How does a binder grip a surface where greasy side chains lie among charged ones? It has to cover the first kind without cutting the second off from water or a polar partner. That is the problem posed by this site, a patch of helix and strand on a thiol-disulfide isomerase from Leptospira, and the binder here is a nanobody. All structures and changes in binding come from computation, with nothing measured at the bench.

Target: MIVLDFWATWCEPCAKAVPTINEWKHSVSETDFVFRGINTDTTEPLDKIKKDMIRLNMSYPTLLDKDWKMTDFYKVEGIPCVLVFDRSGKIVYRQYGLEKEDLTGLLIRSHVWAKSDLP

Starting nanobody: EVQLQESGGGLVQAGGSLRLSCAASGSDFDTYDAGWYRQAPGKQREVVAVINTLGITGYVDSVKGRFTISRDNAKNTVYLQMNSLKPEDTAVYYCNVWRPYEGIIIEWGKGTLVTVSS

Modelled complex:
């Protein structure tokens, strides 16, 4: 399973979601789930993005999407946005704003996804 | 487009049982995941149980062993069997369905009220 967290340095709701995503990452198996940020800033320098990752205590690495190729391809229409993919590359979860979903719900869904993604 | 109607709520004494139903319209119901949610007075809406298109289920810890989510794709219906009910289960219960790949923007219905008295 792959978890993508679409965010930007200006996005306060994205920043507020990071503690929940950190706890989610630490509560699931590393053999079952990989967590990555997707930074959508177009004009921010890399060192500013890295400073924000440190300030927010992001426990997962981020990829830069300055041209929005990934953002557009997956039809991410706003941020914060979390996408979850199975091993076949299918989207099994799309959520705009994690304030609509608590950690308990994410763990229940993660259990269902991991069981569904067996070879 | 799917429309949902919850039913089966009511007043029940602690230790009792209720079966909630969620009727969905549409011929492609078997392509949707489904879930039950609840909202107690003064609390945020929380997930109770989910079931995917393969019938794989997940539950919040407080209801494991007491509640069972199921689906009948021939009837376009999702069920929540609630056994050994407790006063803490008192809430408005909502169903929802979603297709994983489309993202889920769901208009919550009115739900069905479950009241568990001691």
């Amino acid at each position: 399973m792959i978890v993508l967290d679409f965010w930007a340095t200006w996005c306060e709701p994205c920043a507020k979601a990071v503690p929940t995503i950190n706890e989610w990452k630490h509560s699931v198996s590393e053999t079952d789930f990989v967590f990555r940020g997707i930074n959508t800033d177009t004009t921010e320098p890399l060192d500013k993005i890295k400073k924000d990752m440190i300030r927010l205590n992001m426990s997962y690495p981020t990829l830069l999407d300055k041209d929005w190729k990934m953002t557009d391809f997956y039809k991410v229409e706003g941020i914060p946005c979390v996408l979850v993919f199975d091993r076949s590359g299918k989207i099994v979860y799309r959520q705009y704003g994690l304030e609509k979903e608590d950690l308990t719900g994410l763990l229940i869904r993660s259990h269902v996804w991991a069981k569904s993604d067996l070879p | 487009e799917v429309q949902l109607q919850e039913s089966g709520g009511g007043l029940v004494q602690a230790g009792g049982s209720l079966r909630l139903s969620c009727a969905a319209s549409g011929s492609d119901f078997d392509t949707y995941d489904a879930g039950w949610y609840r909202q107690a007075p003064g609390k945020q809406r929380e997930v109770v149980a989910v079931i995917n298109t393969l019938g794989i289920t997940g539950y919040v810890d407080s209801v494991k062993g007491r509640f069972t989510i199921s689906r009948d794709n021939a009837k376009n219906t999702v069920y929540l069997q609630m056994n050994s009910l407790k006063p803490e289960d008192t809430a408005v219960y909502y169903c929802n369905v979603w297709r994983p790949y489309e993202g889920i923007i769901i208009e919550w219905g009115k739900g069905t009220l479950v009241t568990v008295s001691s």

Numbering runs sequentially along each chain and follows no antibody scheme. At the start, the binder's framework meets the target's helix: Tyr37 hydrogen-bonds to Arg109, Val47 rests on Gly105 and Val60 on Thr104. CDR2 covers the helix farther along, while CDR3 reaches the strand at target Val92. Each candidate is made from, and compared with, the best design so far, called the template.

## Position 102

Does E102S enhance predicted affinity over the template? No, it is sharply diminished. The binder's Glu102, in CDR3, only grazes target Arg94, and with serine the complex cannot be placed reliably. A lost charge attraction is conceivable, but so faint a contact hardly explains the drop.

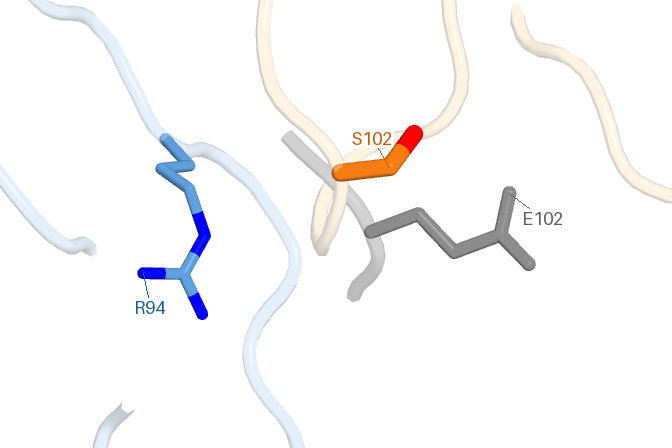
E102S beside target Arg94, with the old side chain in gray, the new in orange and target residues in blue. In every panel, a dashed line is a polar contact in that particular model; the description keeps to bonds found in a majority of the models.

## Positions 59 and 100

How would you describe the impact of Y59Q+P100S on binding? Negative, the prediction suggests. In the binder's CDR2, Tyr59 brushes target Ile108, while Pro100 in CDR3 sits against target Val92. Both become more polar and the binding arrangement turns uncertain, though neither replacement can be blamed alone.

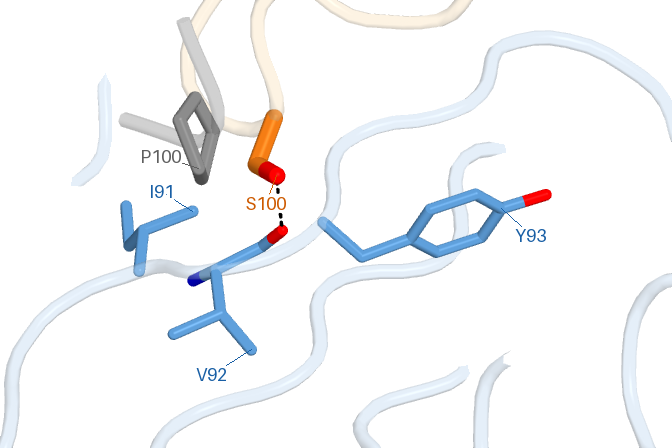
P100S with target Ile91, Val92 and Tyr93.

## Position 57

How would binding shift if the binder took on T57Y? It is predicted to weaken greatly. Thr57 in CDR2 lightly touches target His111 and Val112, and the tyrosine version finds no dependable fit. Perhaps the ring is too large to sit beside the helix.

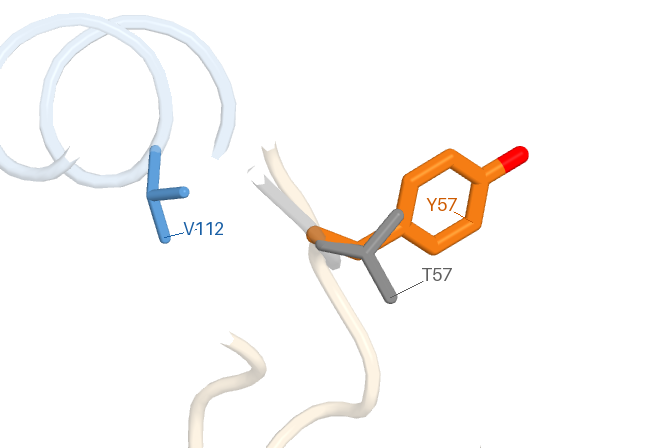
T57Y near target Val112.

## Position 50

Does V50I improve binding, or is it a liability? Neither; it is computed to be about neutral. The binder's Val50, in CDR2, skims target Ile108 and Val112, whereas the longer isoleucine presses against Ile108 and Arg109. Closer contact need not bring a gain, and the template keeps valine.

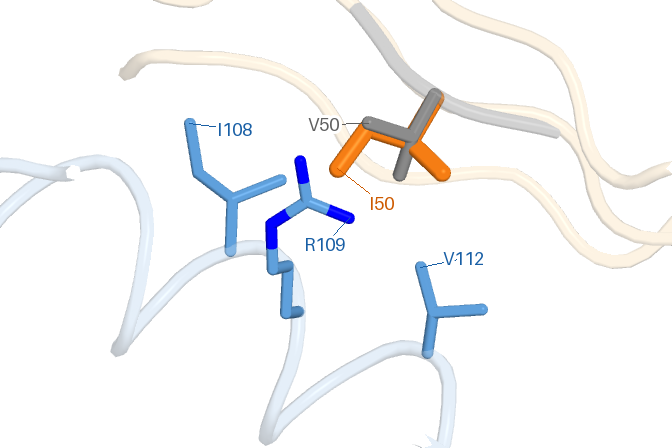
V50I among target Ile108, Arg109 and Val112.

## Positions 99 and 100

Is R99L+P100T expected to enhance or reduce affinity? To reduce it. The binder's Arg99 has no lasting contact with the target, but Pro100 leans on target Val92, and the candidate's placement is doubtful. Losing proline's rigid ring may matter, though the paired replacement clouds the cause.

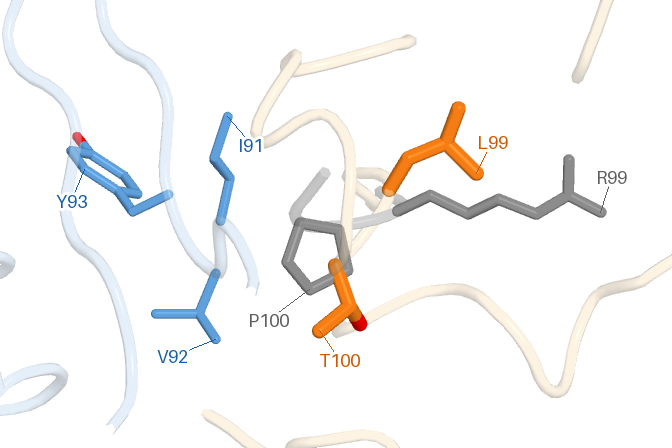
R99L+P100T by target Ile91, Val92 and Tyr93.

## Position 98

So, W98K: good idea or bad idea? Bad idea on this template; predicted binding drops. Trp98 in CDR3 lies against target Arg109, and with lysine no clear docking emerges. An aromatic ring is a natural partner for arginine, and here lysine apparently finds nothing to make up for it.

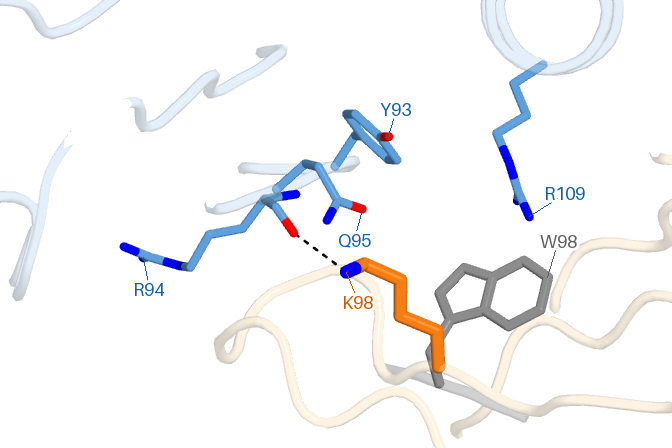
W98K with target Tyr93, Arg94, Gln95 and Arg109.

## Position 101

Does Y101E show enhanced affinity over the template? Yes, enhanced in the prediction. The binder's Tyr101, in CDR3, makes only glancing contact with target Ile91 and Arg94. Glutamate settles against Ile91 and hydrogen-bonds to Arg94 through its own backbone, so the gain may come from a better-seated loop. Although binder Val60 loses touch with target Thr104, this candidate becomes the template.

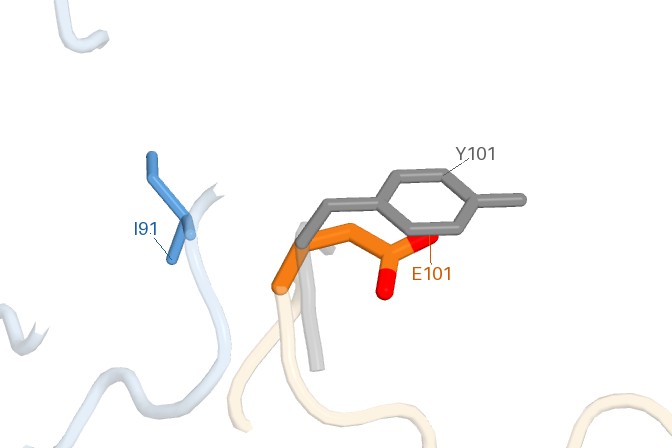
Y101E next to target Ile91.

## Position 105

What impact does I105P have on binding? Negligible, most likely, by the computation. Neither isoleucine nor proline at this CDR3 position keeps contact with the target, and the template retains Ile105.

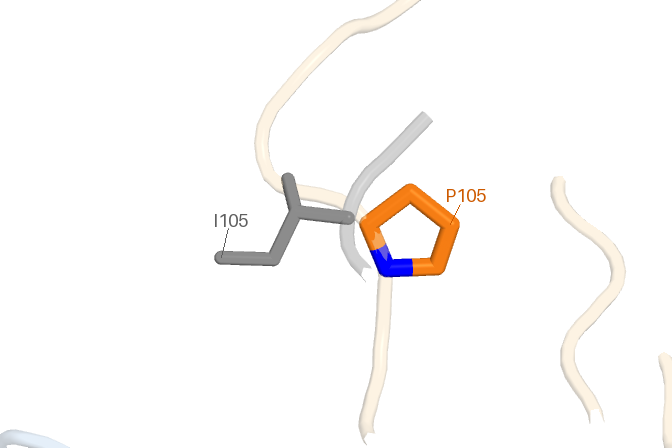
I105P, with no target residue close enough to draw.

## Position 34

How would binding shift with A34V? It would likely weaken, the model indicates. This CDR1 position has no sustained target contact before or after, so the contacts offer no explanation. The larger valine might disturb the nanobody's own packing.

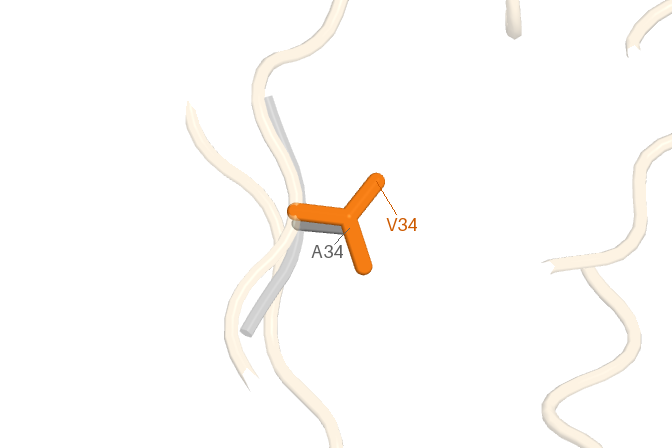
A34V, with no target residue near enough to show.

## Positions 58 and 100

Does G58W+P100I help binding, or is it a liability? It is a severe predicted liability. The binder's Gly58, in CDR2, just reaches target Ile108 and Val112. Pro100 covers target Val92 and now also shares a backbone-to-backbone hydrogen bond with Arg94. The candidate has no trustworthy orientation, and either a crowding tryptophan or a loosened loop could be responsible.

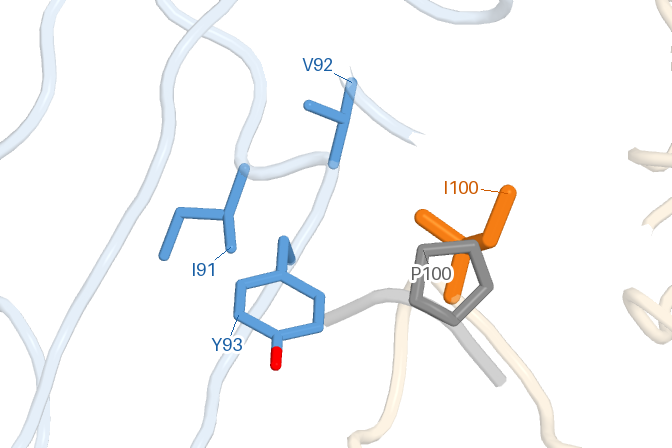
P100I, laid onto the template's pose, with target Ile91, Val92 and Tyr93.

## Position 52

Is N52D expected to be affinity-enhancing or affinity-reducing? Strongly reducing. Asn52 in CDR2 nestles against target Val112 and hydrogen-bonds to Ser116; with aspartate, the interface is unresolved. The two are nearly the same shape, which suggests that the site dislikes a charge beside valine or needs the amide as a hydrogen-bond donor.

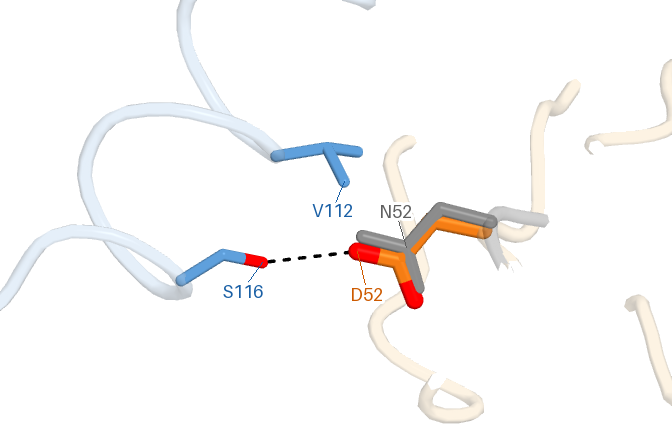
N52D facing target Val112 and Ser116.

## Position 98 again

And W98K on the current template: good idea or bad? Good idea; predicted affinity rises. The binder gives up tryptophan's contact with target Arg109, and lysine hydrogen-bonds to the backbone of target Arg94. Only Y101E separates this candidate from the earlier attempt, so that replacement may position the loop for lysine to reach the strand. The template now carries Y101E+W98K.

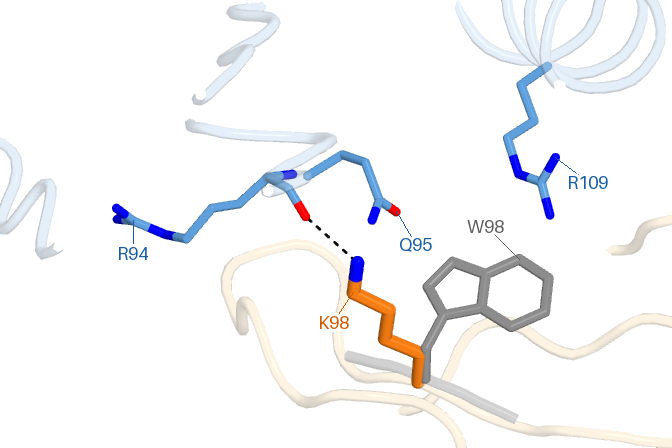
W98K with target Arg94, Gln95 and Arg109.

## Positions 50 and 102

Does V50I+E102S enhance affinity over the template? No, the computed affinity is much diminished. The binder's Val50 now rests on target Arg109, and Glu102 still grazes Arg94. With both replaced, the docking is unreliable. Earlier results make serine the likelier culprit, but the template has changed since then.

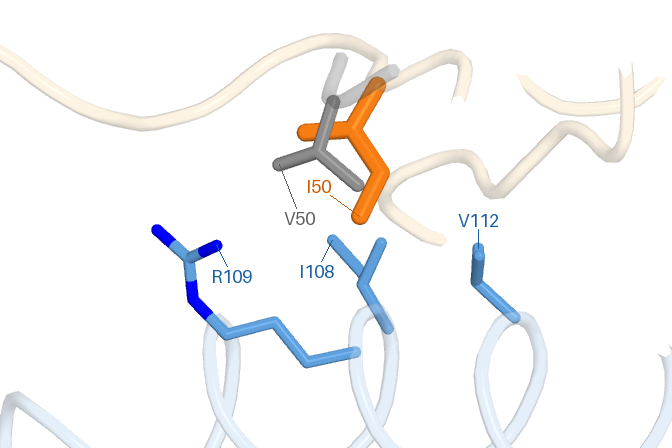
V50I with target Ile108, Arg109 and Val112.

## Positions 57 and 59

How would you describe the impact of T57Y+Y59L? Very negative, as modelled. The binder's Thr57 and Tyr59 have slight contacts with target Val112 and Ile108, respectively, and the candidate settles nowhere convincingly. That echoes T57Y alone and leaves the leucine's effect unknown.

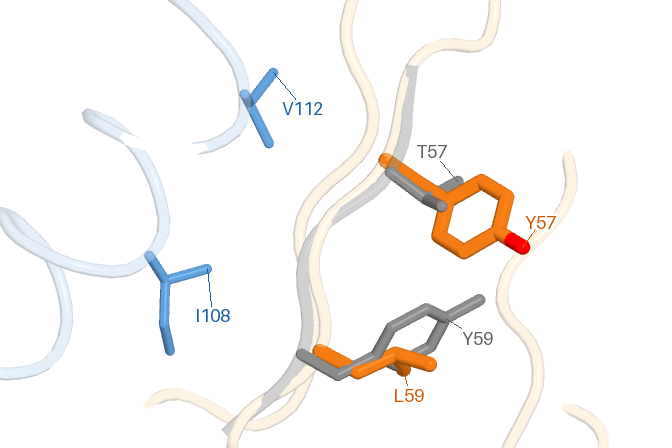
T57Y+Y59L, laid onto the template's pose, near target Ile108 and Val112.

## Position 102 again

How would binding shift if this template took on E102S alone? It is predicted to weaken sharply. The binder's Glu102 remains at the fringe of target Arg94, and serine again leaves the complex ill-defined. The earlier paired drop therefore does not require V50I.

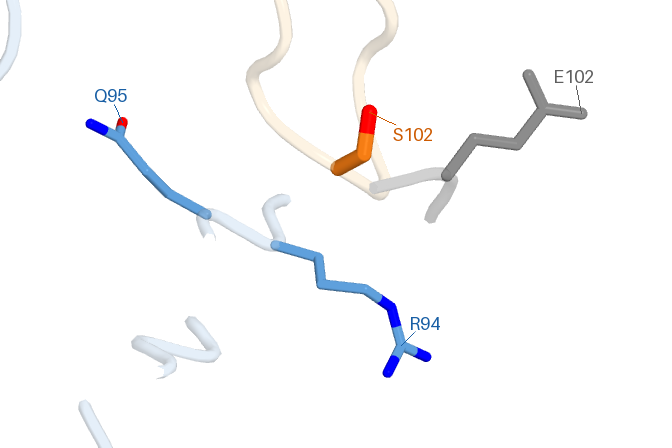
E102S near target Arg94 and Gln95.

## Positions 102 and 105

Does E102S+I105P improve binding, or is it a liability? It improves predicted binding. The binder's Ser102 brushes target Arg94 much as glutamate does, and position 105 still has no steady partner, so the contacts do not explain the gain. Since serine alone fares badly on the same template, proline is what changes the outcome, perhaps by restricting the loop's shape. Both replacements enter the template.

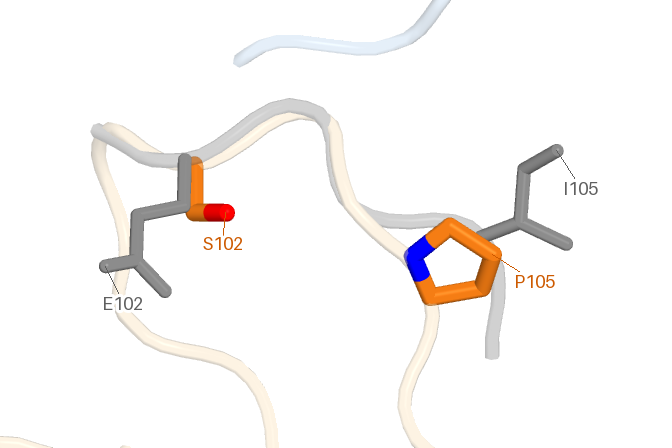
E102S+I105P, with no target residue close enough to draw.

## Positions 56 and 102

Is I56Q+S102A expected to enhance or reduce affinity? To reduce it greatly. Ile56 in CDR2 lies across target Val112 and Lys115, while Ser102 lightly meets target Arg94. No credible arrangement remains. A polar glutamine may cover that helical patch poorly, but the alanine could also contribute.

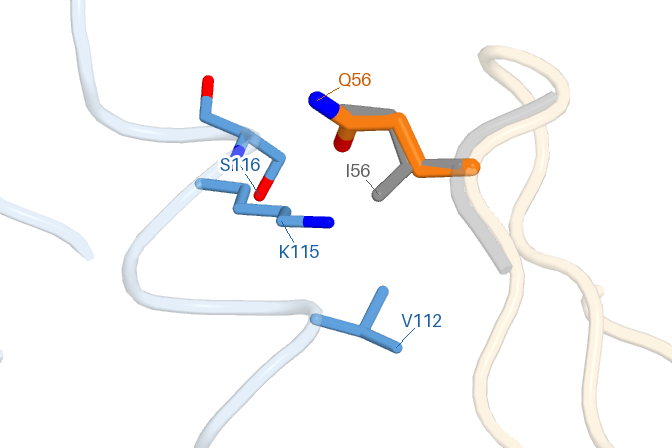
I56Q with target Val112, Lys115 and Ser116.

## What the target wants

The best design carries W98K+Y101E+E102S+I105P. It is predicted to bind far better than the starting nanobody, with a confidently modelled interface.

Its sequence: EVQLQESGGGLVQAGGSLRLSCAASGSDFDTYDAGWYRQAPGKQREVVAVINTLGITGYVDSVKGRFTISRDNAKNTVYLQMNSLKPEDTAVYYCNVKRPESGIPIEWGKGTLVTVSS

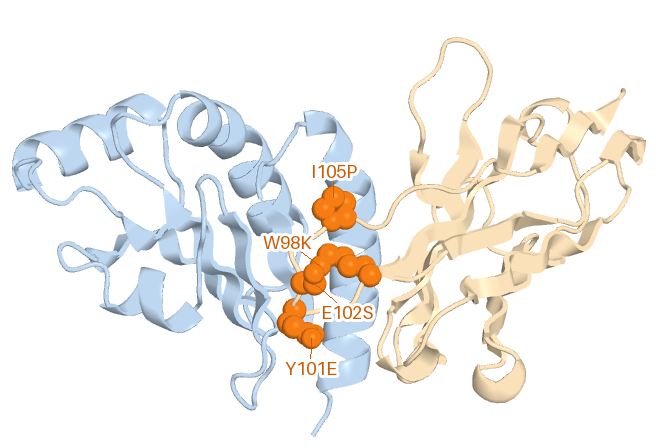
The final complex, with the target in pale blue, the binder in pale orange and side chains that differ from the start as orange spheres.

Along the target's strand, the predictions favor a CDR3 that combines nonpolar contact with hydrogen bonds involving the backbone. The binder's Lys98, Pro100 and Glu101 lie against target Tyr93, Val92 and Ile91, respectively, and each hydrogen-bonds with Arg94. Lysine is favored only once the binder has Glu101, and Ser102 only alongside Pro105. Every candidate lacking Pro100 fares worse, though each also carries another replacement.

Along the helix, the predictions favor keeping the binder's neutral amide at Asn52, for target Val112 and Ser116, and probably its hydrophobic Ile56, for Val112 and Lys115. The binder's Tyr37 and Val50 meet target Arg109 with a hydrogen bond and nonpolar contact, respectively. Its Val47 covers target Thr104, Gly105 and Ile108, and its Gln44 rests on the target's own Glu101, though these framework residues are never varied.

The predictions argue against aspartate at binder position 52, tyrosine at 57, valine at 34 and possibly tryptophan at 58. They also favor judging CDR3 replacements in combination, because the same side chain can help or hurt depending on the rest of the loop.